Student: How does a small helical binder grip a surface that offers only a few greasy side chains among charged residues and bare backbone?

Tutor: It has to cover the nonpolar patches without stranding the charges beside them. That is the problem on this Bacillota aminopeptidase. Every structure and binding effect we discuss is computed, and none is measured.

Student: The target sequence is: MRERIERVRKELEARQLDALFVADPDNRRYLSGFTGTSGYVVVGREEGVFLTDFRYVEQAQIQVQGLRVVRHGAQMVETLSEVLKEWGVQVLGFEQEHMTVGTWERLKTALDPIRLEGTSGLVEELRMVKDDHELAKIRKAAAIADQAFRTVLDHVRPGVRELDLARVLERTMEDLGAEGPSFETIVASGHRSALPHGVASQKTLEIGDLVTFDFGCVYEGYCSDLTRTVAVGRVDDRRRRIYEVVLEAQQRALQDLRPGMTGREADALARRVIEDAGYGEAFGHSLGHGVGLAIHENPRLAAQSEEVLRPGMVVTVEPGIYLPGVGGVRIEDDVVVTAEGCTRLTFSPKELLIL

The 80-residue starting binder is: MADAGRRRYKWPMTEEEFERYLRAFRRFYREKLEEEGLEEEADEIIAELVEEIREAYRREGGYLTADIVEEVREDYWRRR

Predicted complex (target, then binder):
């Protein structure tokens, strides 16, 4: 936590800010270790506090590291004003994509003559490169997802509902220590696999279906994200062909992805394979995204992304082909970028399983 | 109609992503219609379904899920 706070302080100096006010739950947790639903981090050039109310003071005293815990009363802005005045703050940075206009107006009035200056992505930039403690939690979340996939395979058969399979995945992940799913569990069978966002439904599996499982869990605040596609009973030539193309695209991206690439260059690694096979129009989403405390973070592996991949970034690699009215395939791993390329964090089998 | 305890994925498709989906729909759903013996009607069916999918995309604020597309298709075929 102290290293993260010191990195914020370097940004304060570079941006000519005296302090940063942090309310975003993921950024608050990243800087403080606090996991509760209410609290604020305030980082000054040499100072730092965690502001909370009477409900959370005890939890904050146990969890918060590297910041002094300060209890605020009914109006947090009064305590904030006292702290900032004590520190001699003249310019306070804030998270402009998180703060509402109403909150900004109340702070502007209450903190006058302290100036408020919006920031974008300050803490999020730090979060993109994971340290060893963060990686250990993501590896565990990924391993839990892998085990849930192994377990769900025993339940795949004609007549089973997509919702029944989603329940198996979620229950298994929770039994293994997950806090819950990292996003709404996707089980999309047959024609429903022809869209990327097929949250598990009442549809039952049918012989000949492709079934996409896209799911993950939260382990000690960190997310995993795993997609595999299987076949029920048999698979026709068309569905086998798109599976083979997606698998090749996914494997090519894993083989060639390296630090120094932009998100655009990374996206192209898989996209070219799919385009060369004649399915370019059927791959309508980005190759991947960052994963950490949030299920979707920077960097994005997308045609418009100029972000440069660096060692320690964790991203998904998830090409797909979706044929409306027919079916689709997505195959996804979580990877960490390394000095030489990338290393997978998810290990579920990728050969086409016909169950 | 019971989605109790389940939330739909709310991440919107960009307009570019949606237009790519529509191009794939025109191409690959046409192939399906031809296989089912509906090649003479395919242009009309595709044009009507595309308009209904576009209306659903707008109504849902840029969200398009498998459930939404399935509802559009089922309603279309029920009325036809």
């Amino acid at each position: 936590m102290r290293e993260r706070i010191e990195r914020v302080r370097k940004e304060l100096e570079a941006r000519q800010l005296d302090a940063l006010f942090v309310a975003d739950p993921d950024n608050r947790r990243y800087l403080s270790g606090f996991t509760g639903t209410s609290g604020y981090v305030v980082v000054g050039r040499e100072e730092g506090v965690f502001l909370t109310d009477f409900r959370y003071v005890e939890q904050a005293q146990i969890q918060v590291q590297g910041l002094r815990v300060v209890r605020h009363g009914a109006q947090m802005v009064e305590t904030l004003s006292e702290v900032l005045k004590e520190w001699g703050v003249q310019v306070l940075g804030f998270e402009q994509e998180h703060m509402t206009v109403g909150t900004w107006e109340r702070l502007k009035t209450a903190l006058d003559p302290i100036r408020l200056e919006g920031t974008s992505g300050l803490v999020e930039e730090l979060r993109m490169v994971k340290d060893d403690h963060e990686l250990a939690k993501i590896r565990k979340a990924a391993a839990i997802a892998d085990q849930a996939f192994r377990t769900v395979l025993d339940h795949v058969r004609p007549g089973v509902r997509e919702l029944d399979l989603a329940r198996v995945l979620e229950r298994t992940m929770e039994d293994l220590g997950a806090e819950g799913p990292s996003f709404e569990t996707i089980v999309a069978s047959g024609h429903r696999s022809a869209l990327p966002h097929g949250v598990a439904s009442q549809k039952t599996l049918e012989i000949g279906d492709l079934v996409t499982f896209d799911f993950g869990c939260v382990y000690e605040g960190y997310c995993s994200d795993l997609t595999r596609t299987v076949a029920v009973g048999r698979v026709d030539d068309r569905r086998r062909r798109i599976y083979e193309v997606v698998l090749e695209a996914q494997q090519r991206a894993l083989q060639d992805l390296r630090p120094g690439m932009t998100g655009r260059e990374a996206d192209a690694l898989a996209r070219r394979v799919i385009e060369d096979a004649g399915y370019g129009e059927a791959f309508g989403h980005s190759l991947g995204h960052g994963v950490g405390l949030a299920i979707h973070e920077n960097p994005r592996l997308a045609a418009q992304s100029e972000e440069v991949l660096r060692p320690g970034m964790v991203v998904t690699v998830e090409p797909g082909i979706y044929l409306p009215g027919v079916g689709g395939v997505r195959i996804e791993d979580d990877v960490v970028v390394t000095a030489e390329g990338c290393t997978r964090l998810t290990f579920s089998p990728k050969e086409l399983l016909i169950l | 109609m019971a989605d109790a305890g389940r939330r739909r994925y709310k991440w919107p498709m960009t307009e570019e992503e949606f237009e790519r989906y529509l191009r794939a729909f025109r191409r690959f759903y046409r192939e399906k219609l031809e296989e089912e013996g509906l090649e003479e009607e395919a242009d009309e069916i595709i044009a009507e379904l595309v308009e209904e999918i576009r209306e659903a995309y707008r109504r849902e604020g840029g969200y398009l899920t498998a459930d939404i597309v399935e509802e559009v298709r089922e309603d279309y075929w029920r009325r036809r």

Where do they meet?

Tutor: The binder's second helix lays Tyr21, Ala24, Phe25 and Phe28 against the target's Pro324, with Tyr21 also reaching Leu195. Its fourth helix faces the target's His191, Arg192 and Leu195. Salt bridges tie the binder to the target's Arg192, Arg238 and Glu281.

Student: Taking the start as the current lead, is there any predicted binding benefit from Arg20Gln/Lys32Leu/Ala66Gln in the binder?

Tutor: None. It's a large liability, and no reliable bound arrangement emerges. Arg20 sits near the target's like-charged Arg271, Lys32 rests on its Gly325, and Ala66 fits against its Arg192 and Leu195. Glutamine may be too bulky in place of that alanine, but any of the substitutions could be responsible.

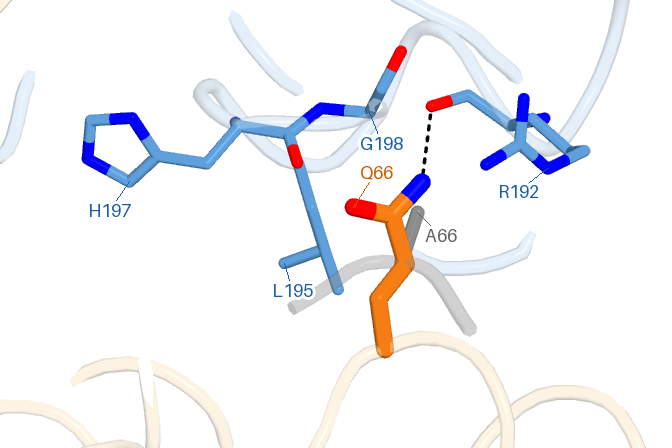
Binder Ala66Gln beside target Arg192, Leu195 and His197, with the old side chain gray, the new one orange and target residues blue. These views use one predicted model apiece and draw its polar contacts as dashes; the text counts only contacts that most of the models share.

Student: Does the Val69Met variant still hold onto the target as well in the model?

Tutor: Yes, and even better, so it becomes the current lead. Both side chains reach from the fourth helix to the target's Leu195. Methionine is longer and more flexible than branched valine, so it probably fits the leucine more closely. The gain comes despite binder Trp11 losing the target's His197.

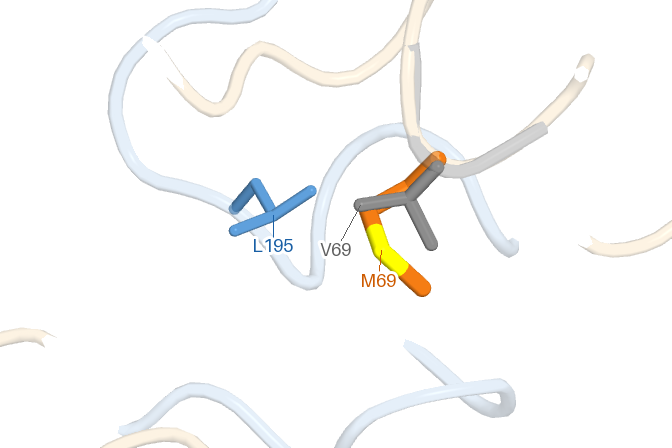
Binder Val69Met next to target Leu195.

Student: Will the target be bound less tightly after Tyr21Phe/Phe28Trp?

Tutor: Yes, less tightly, by the prediction. Binder position 21 still touches the target's Leu195 and Pro324, and position 28 its Tyr279, Leu323 and Pro324. Binder Lys10 comes near the target's Arg330, a possible repulsion, but the rings' contacts don't say which substitution costs.

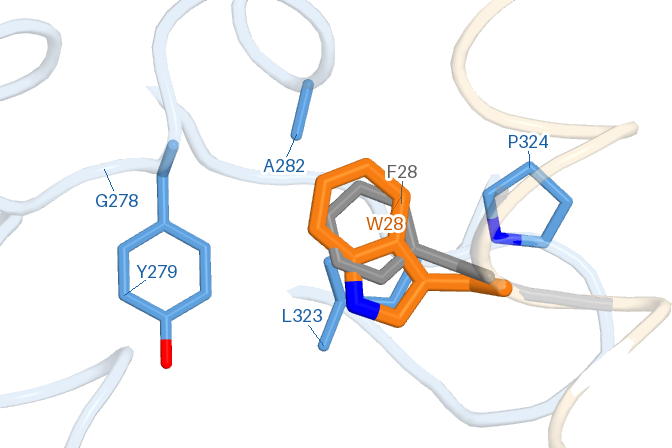
Binder Phe28Trp among target Tyr279, Leu323 and Pro324.

Student: Any benefit from Arg6Trp/Tyr9Glu/Asp67Ile?

Tutor: None. Predicted binding is far weaker, and the binder docks differently. In the current lead, Arg6 in the first helix pairs with the target's Glu170, loop residue Tyr9 grazes its His296, and Asp67 in the fourth helix pairs with its Arg192. No replacement keeps a steady contact. Nonpolar side chains cannot form those salt bridges, which plausibly contributes.

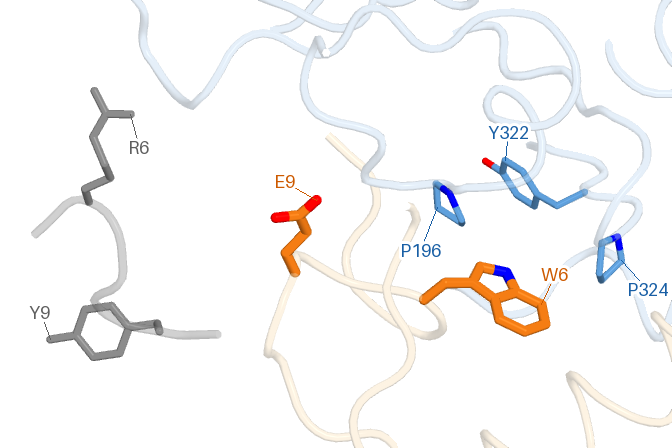
Binder Arg6Trp and Tyr9Glu with target Pro196, Tyr322 and Pro324, the two designs superposed.

Student: Does Trp11His/Phe28Trp/Trp77Phe hold on as well as the current lead?

Tutor: Yes, it is predicted to hold on better, and it takes over. Trp28 keeps the target's Tyr279 and Leu323 and trades Pro324 for Ala282. In the binder's loop, His11 gives up the tryptophan's contacts with the target's His289, His296 and Arg300, while position 77 has no steady contact either way. The broader ring at 28 may cover its patch better, but it also appears in the weaker variant with Phe21, so it cannot take sole credit.

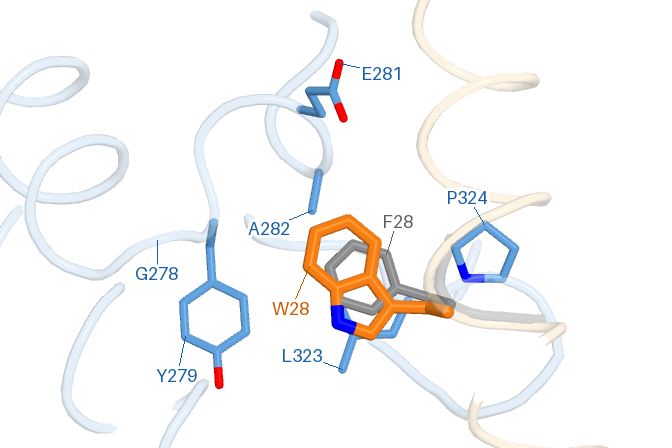
Binder Phe28Trp with target Tyr279, Ala282, Leu323 and Pro324.

Student: Will binding be less tight after Tyr21Phe/Val50Ala?

Tutor: Yes, the prediction is weaker. Phe21 retains the target's Leu195 and Pro324, and position 50, in the third helix, stays off the interface. Binder His11 and Glu17 gain contacts, but Ala24, Trp28 and Leu64 lose the target's Pro324, Ala282 and Leu195 respectively. That suggests a shift in how the binder sits, which either substitution could cause.

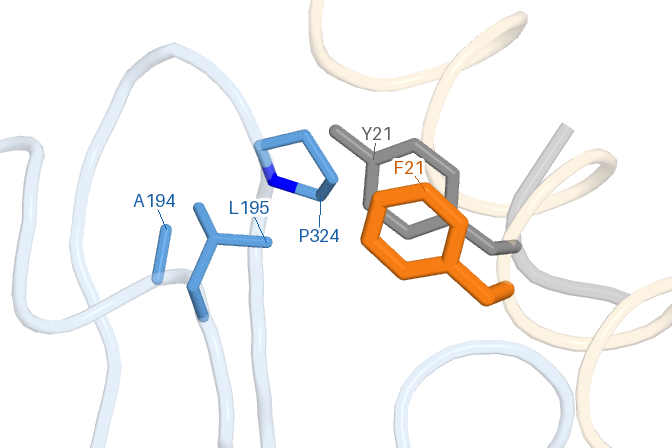
Binder Tyr21Phe near target Ala194, Leu195 and Pro324.

Student: Any benefit from Tyr21Phe alone?

Tutor: None. It's a large predicted liability, with no dependable placement on the target. Only the hydroxyl is removed from the ring that spans the target's Leu195 and Pro324. It may help orient that ring or support the binder's fold, though no hydrogen bond to the target accounts for the effect.

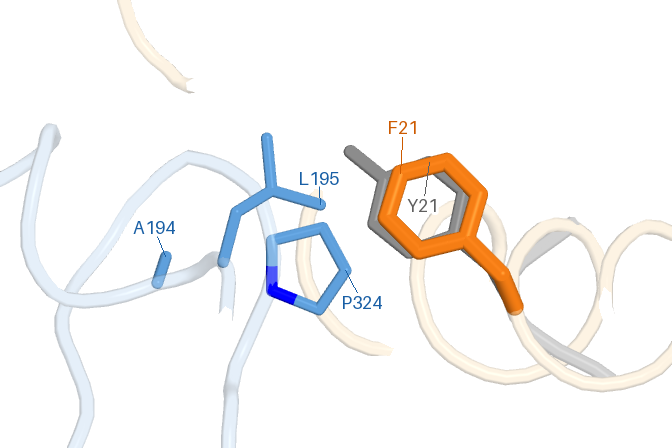
Binder Tyr21Phe by target Leu195 and Pro324, the two designs superposed.

Student: Does Tyr21Phe/Arg73Phe hold on as well as the current lead?

Tutor: No, far less well in the model. Phe21 has the same partners as the tyrosine. In the fourth helix, Arg73 only brushes the target's His191, whereas Phe73 lies on its Gly325. Meanwhile binder Arg20, Lys32 and Leu64 lose the target's Gly284, Gly325 and Leu195 respectively. The added ring evidently does not make up for Phe21.

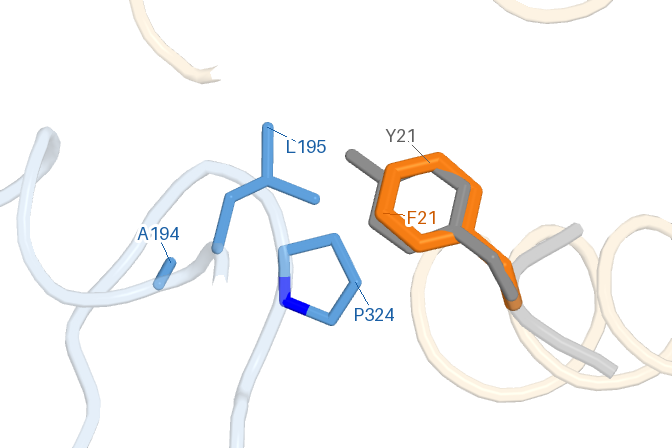
Binder Tyr21Phe with target Ala194, Leu195 and Pro324.

Student: Will the target be bound less tightly after Arg23Glu/Arg73Ile?

Tutor: Yes, less tightly, as computed. Arg23 in the second helix forms a salt bridge with the target's Glu281, and Glu23 leaves acid against acid. Binder Arg27 picks up a bridge to Glu281, apparently without compensating. Ile73 makes no steady contact. The charge reversal is the likelier cause, though it isn't isolated.

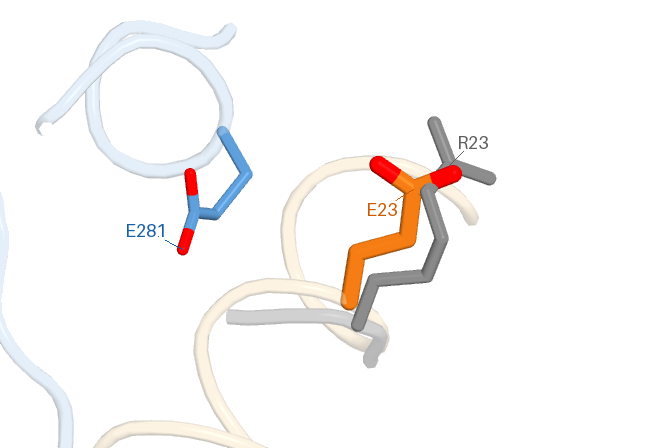
Binder Arg23Glu facing target Glu281.

Student: Any benefit from Glu35Arg/Leu64Met/Glu70Met?

Tutor: None. The predicted loss is large, and the binder finds no convincing position. In the current lead, Glu35 pairs with the target's Arg238, loop residue Leu64 touches its Leu195, and Glu70 both hydrogen-bonds to its His191 and pairs with its Arg192. Removing both acids, and offering arginine to an arginine, probably matters more than exchanging one greasy side chain for another.

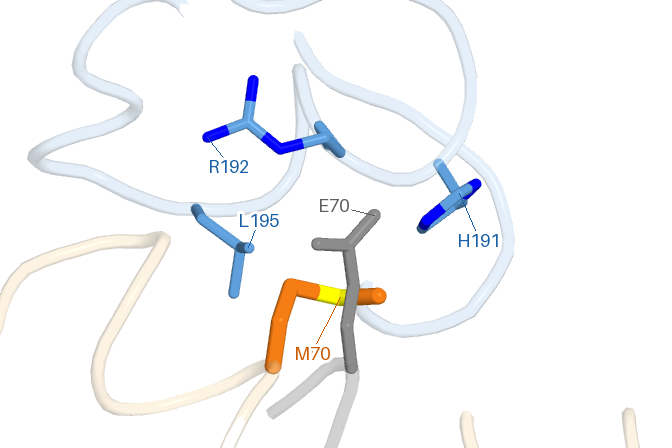
Binder Glu70Met beside target His191, Arg192 and Leu195.

Student: Does Arg20Lys/Ala24Ile/Asp67Glu keep its hold as well as the current lead?

Tutor: No, its predicted hold is much poorer, with no trustworthy complex. Arg20 lies along the target's Glu281 and Gly284, Ala24 sits against its Pro324, and Asp67 pairs with its Arg192. The charges are preserved, so I suspect that isoleucine crowds the proline, although altered reach at 20 or 67 could also matter.

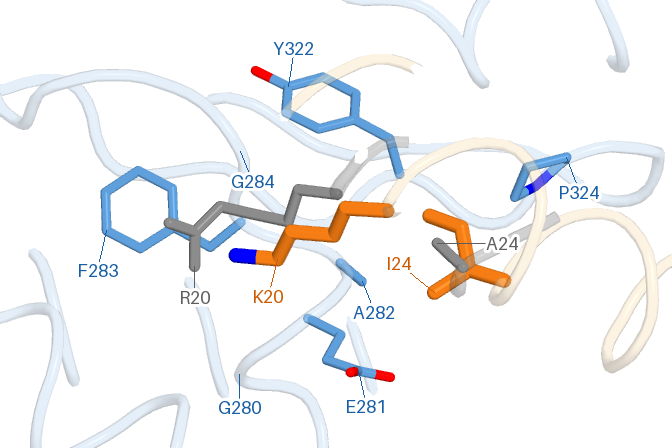
Binder Ala24Ile and Arg20Lys near target Glu281, Gly284 and Pro324.

Student: Will binding be less tight after Lys10Gln/Glu70Ala?

Tutor: Yes, far less tight in the prediction, and the placement is again uncertain. Lys10, in a binder loop, has no steady contact in the current lead. Alanine at 70, however, can supply neither the hydrogen bond to the target's His191 nor the bridge to its Arg192. Together with the Met70 variant, this points to the glutamate, though it is never changed alone.

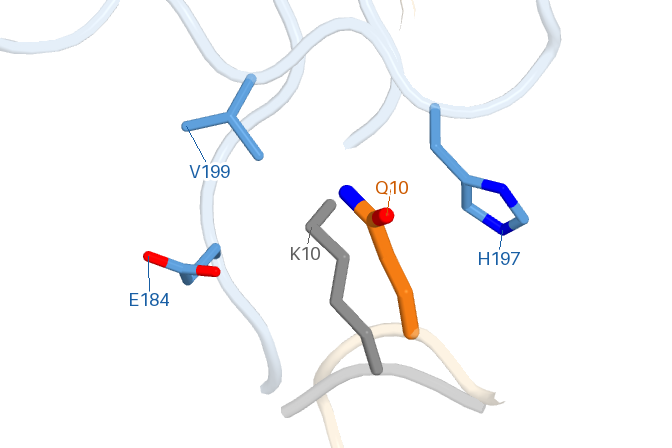
Binder Lys10Gln near target Glu184, His197 and Val199, the two designs superposed.

Student: Any benefit from Arg20Met/Arg73Leu?

Tutor: Yes, a predicted benefit, and this becomes the current lead. Met20 covers the target's Glu281 and Gly284 as arginine does, suggesting that a long chain serves here without a charge. Leu73 gives up the faint contact with the target's His191, and binder Glu17 gains its Gly284. Shedding positive charge near an arginine-bearing surface may help, but the two effects can't be separated.

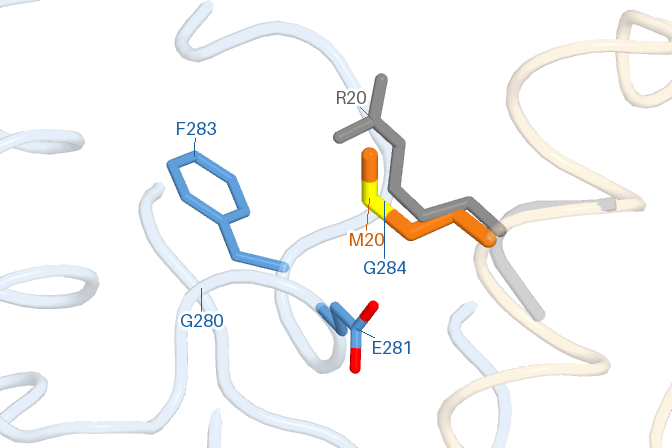
Binder Arg20Met against target Glu281 and Gly284.

Student: Does Arg8Asp/Glu17Met hold on as well as the current lead?

Tutor: No, far less well, the model predicts. Arg8 in the first helix skims the target's Ser182, Phe183 and Glu184, while Asp8 has no steady contact and may be repelled by that glutamate. Glu17 in the second helix rests on the target's Gly284 and His285, but Met17 scarcely reaches Gly284. Binder Met1 finds new contacts, yet Leu64 loses the target's Leu195, and Glu70 stops nestling against its Arg192.

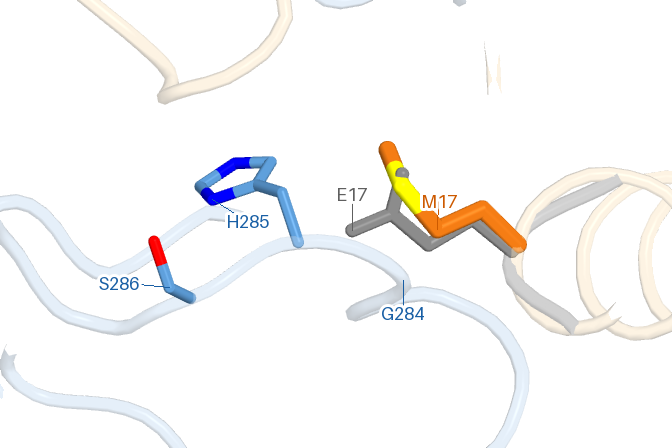
Binder Glu17Met by target Gly284, His285 and Ser286.

Student: Which design comes out best overall?

Tutor: The one carrying Trp11His/Arg20Met/Phe28Trp/Val69Met/Arg73Leu/Trp77Phe. It is predicted to bind far better than the start, with a confidently modelled interface.

Its sequence is: MADAGRRRYKHPMTEEEFEMYLRAFRRWYREKLEEEGLEEEADEIIAELVEEIREAYRREGGYLTADIMEEVLEDYFRRR

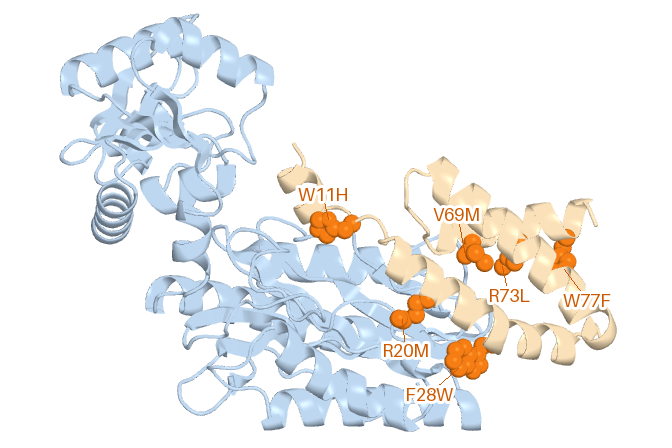
The whole final complex, with the target pale blue, the binder pale orange and side chains that differ from the start as orange spheres.

Student: So what does this target want from a binder?

Tutor: The predictions favor nonpolar cover for the target's Leu195 and its patch around Tyr279, Leu323 and Pro324. Single substitutions support methionine at binder position 69 and tyrosine at 21. With less certainty, they favor a large aromatic at 28, small residues at 24 and 66, and a long, uncharged chain at 20.

Around that core, they favor matched polar partners: binder Glu70 and Asp67 at the target's His191 and Arg192, Glu35 at its Arg238, Arg23 at its Glu281, and Glu17 along its Gly284 and His285. They disfavor phenylalanine at 21, and suggest avoiding bulk at the close-fitting alanines and any removal or reversal of those paired charges.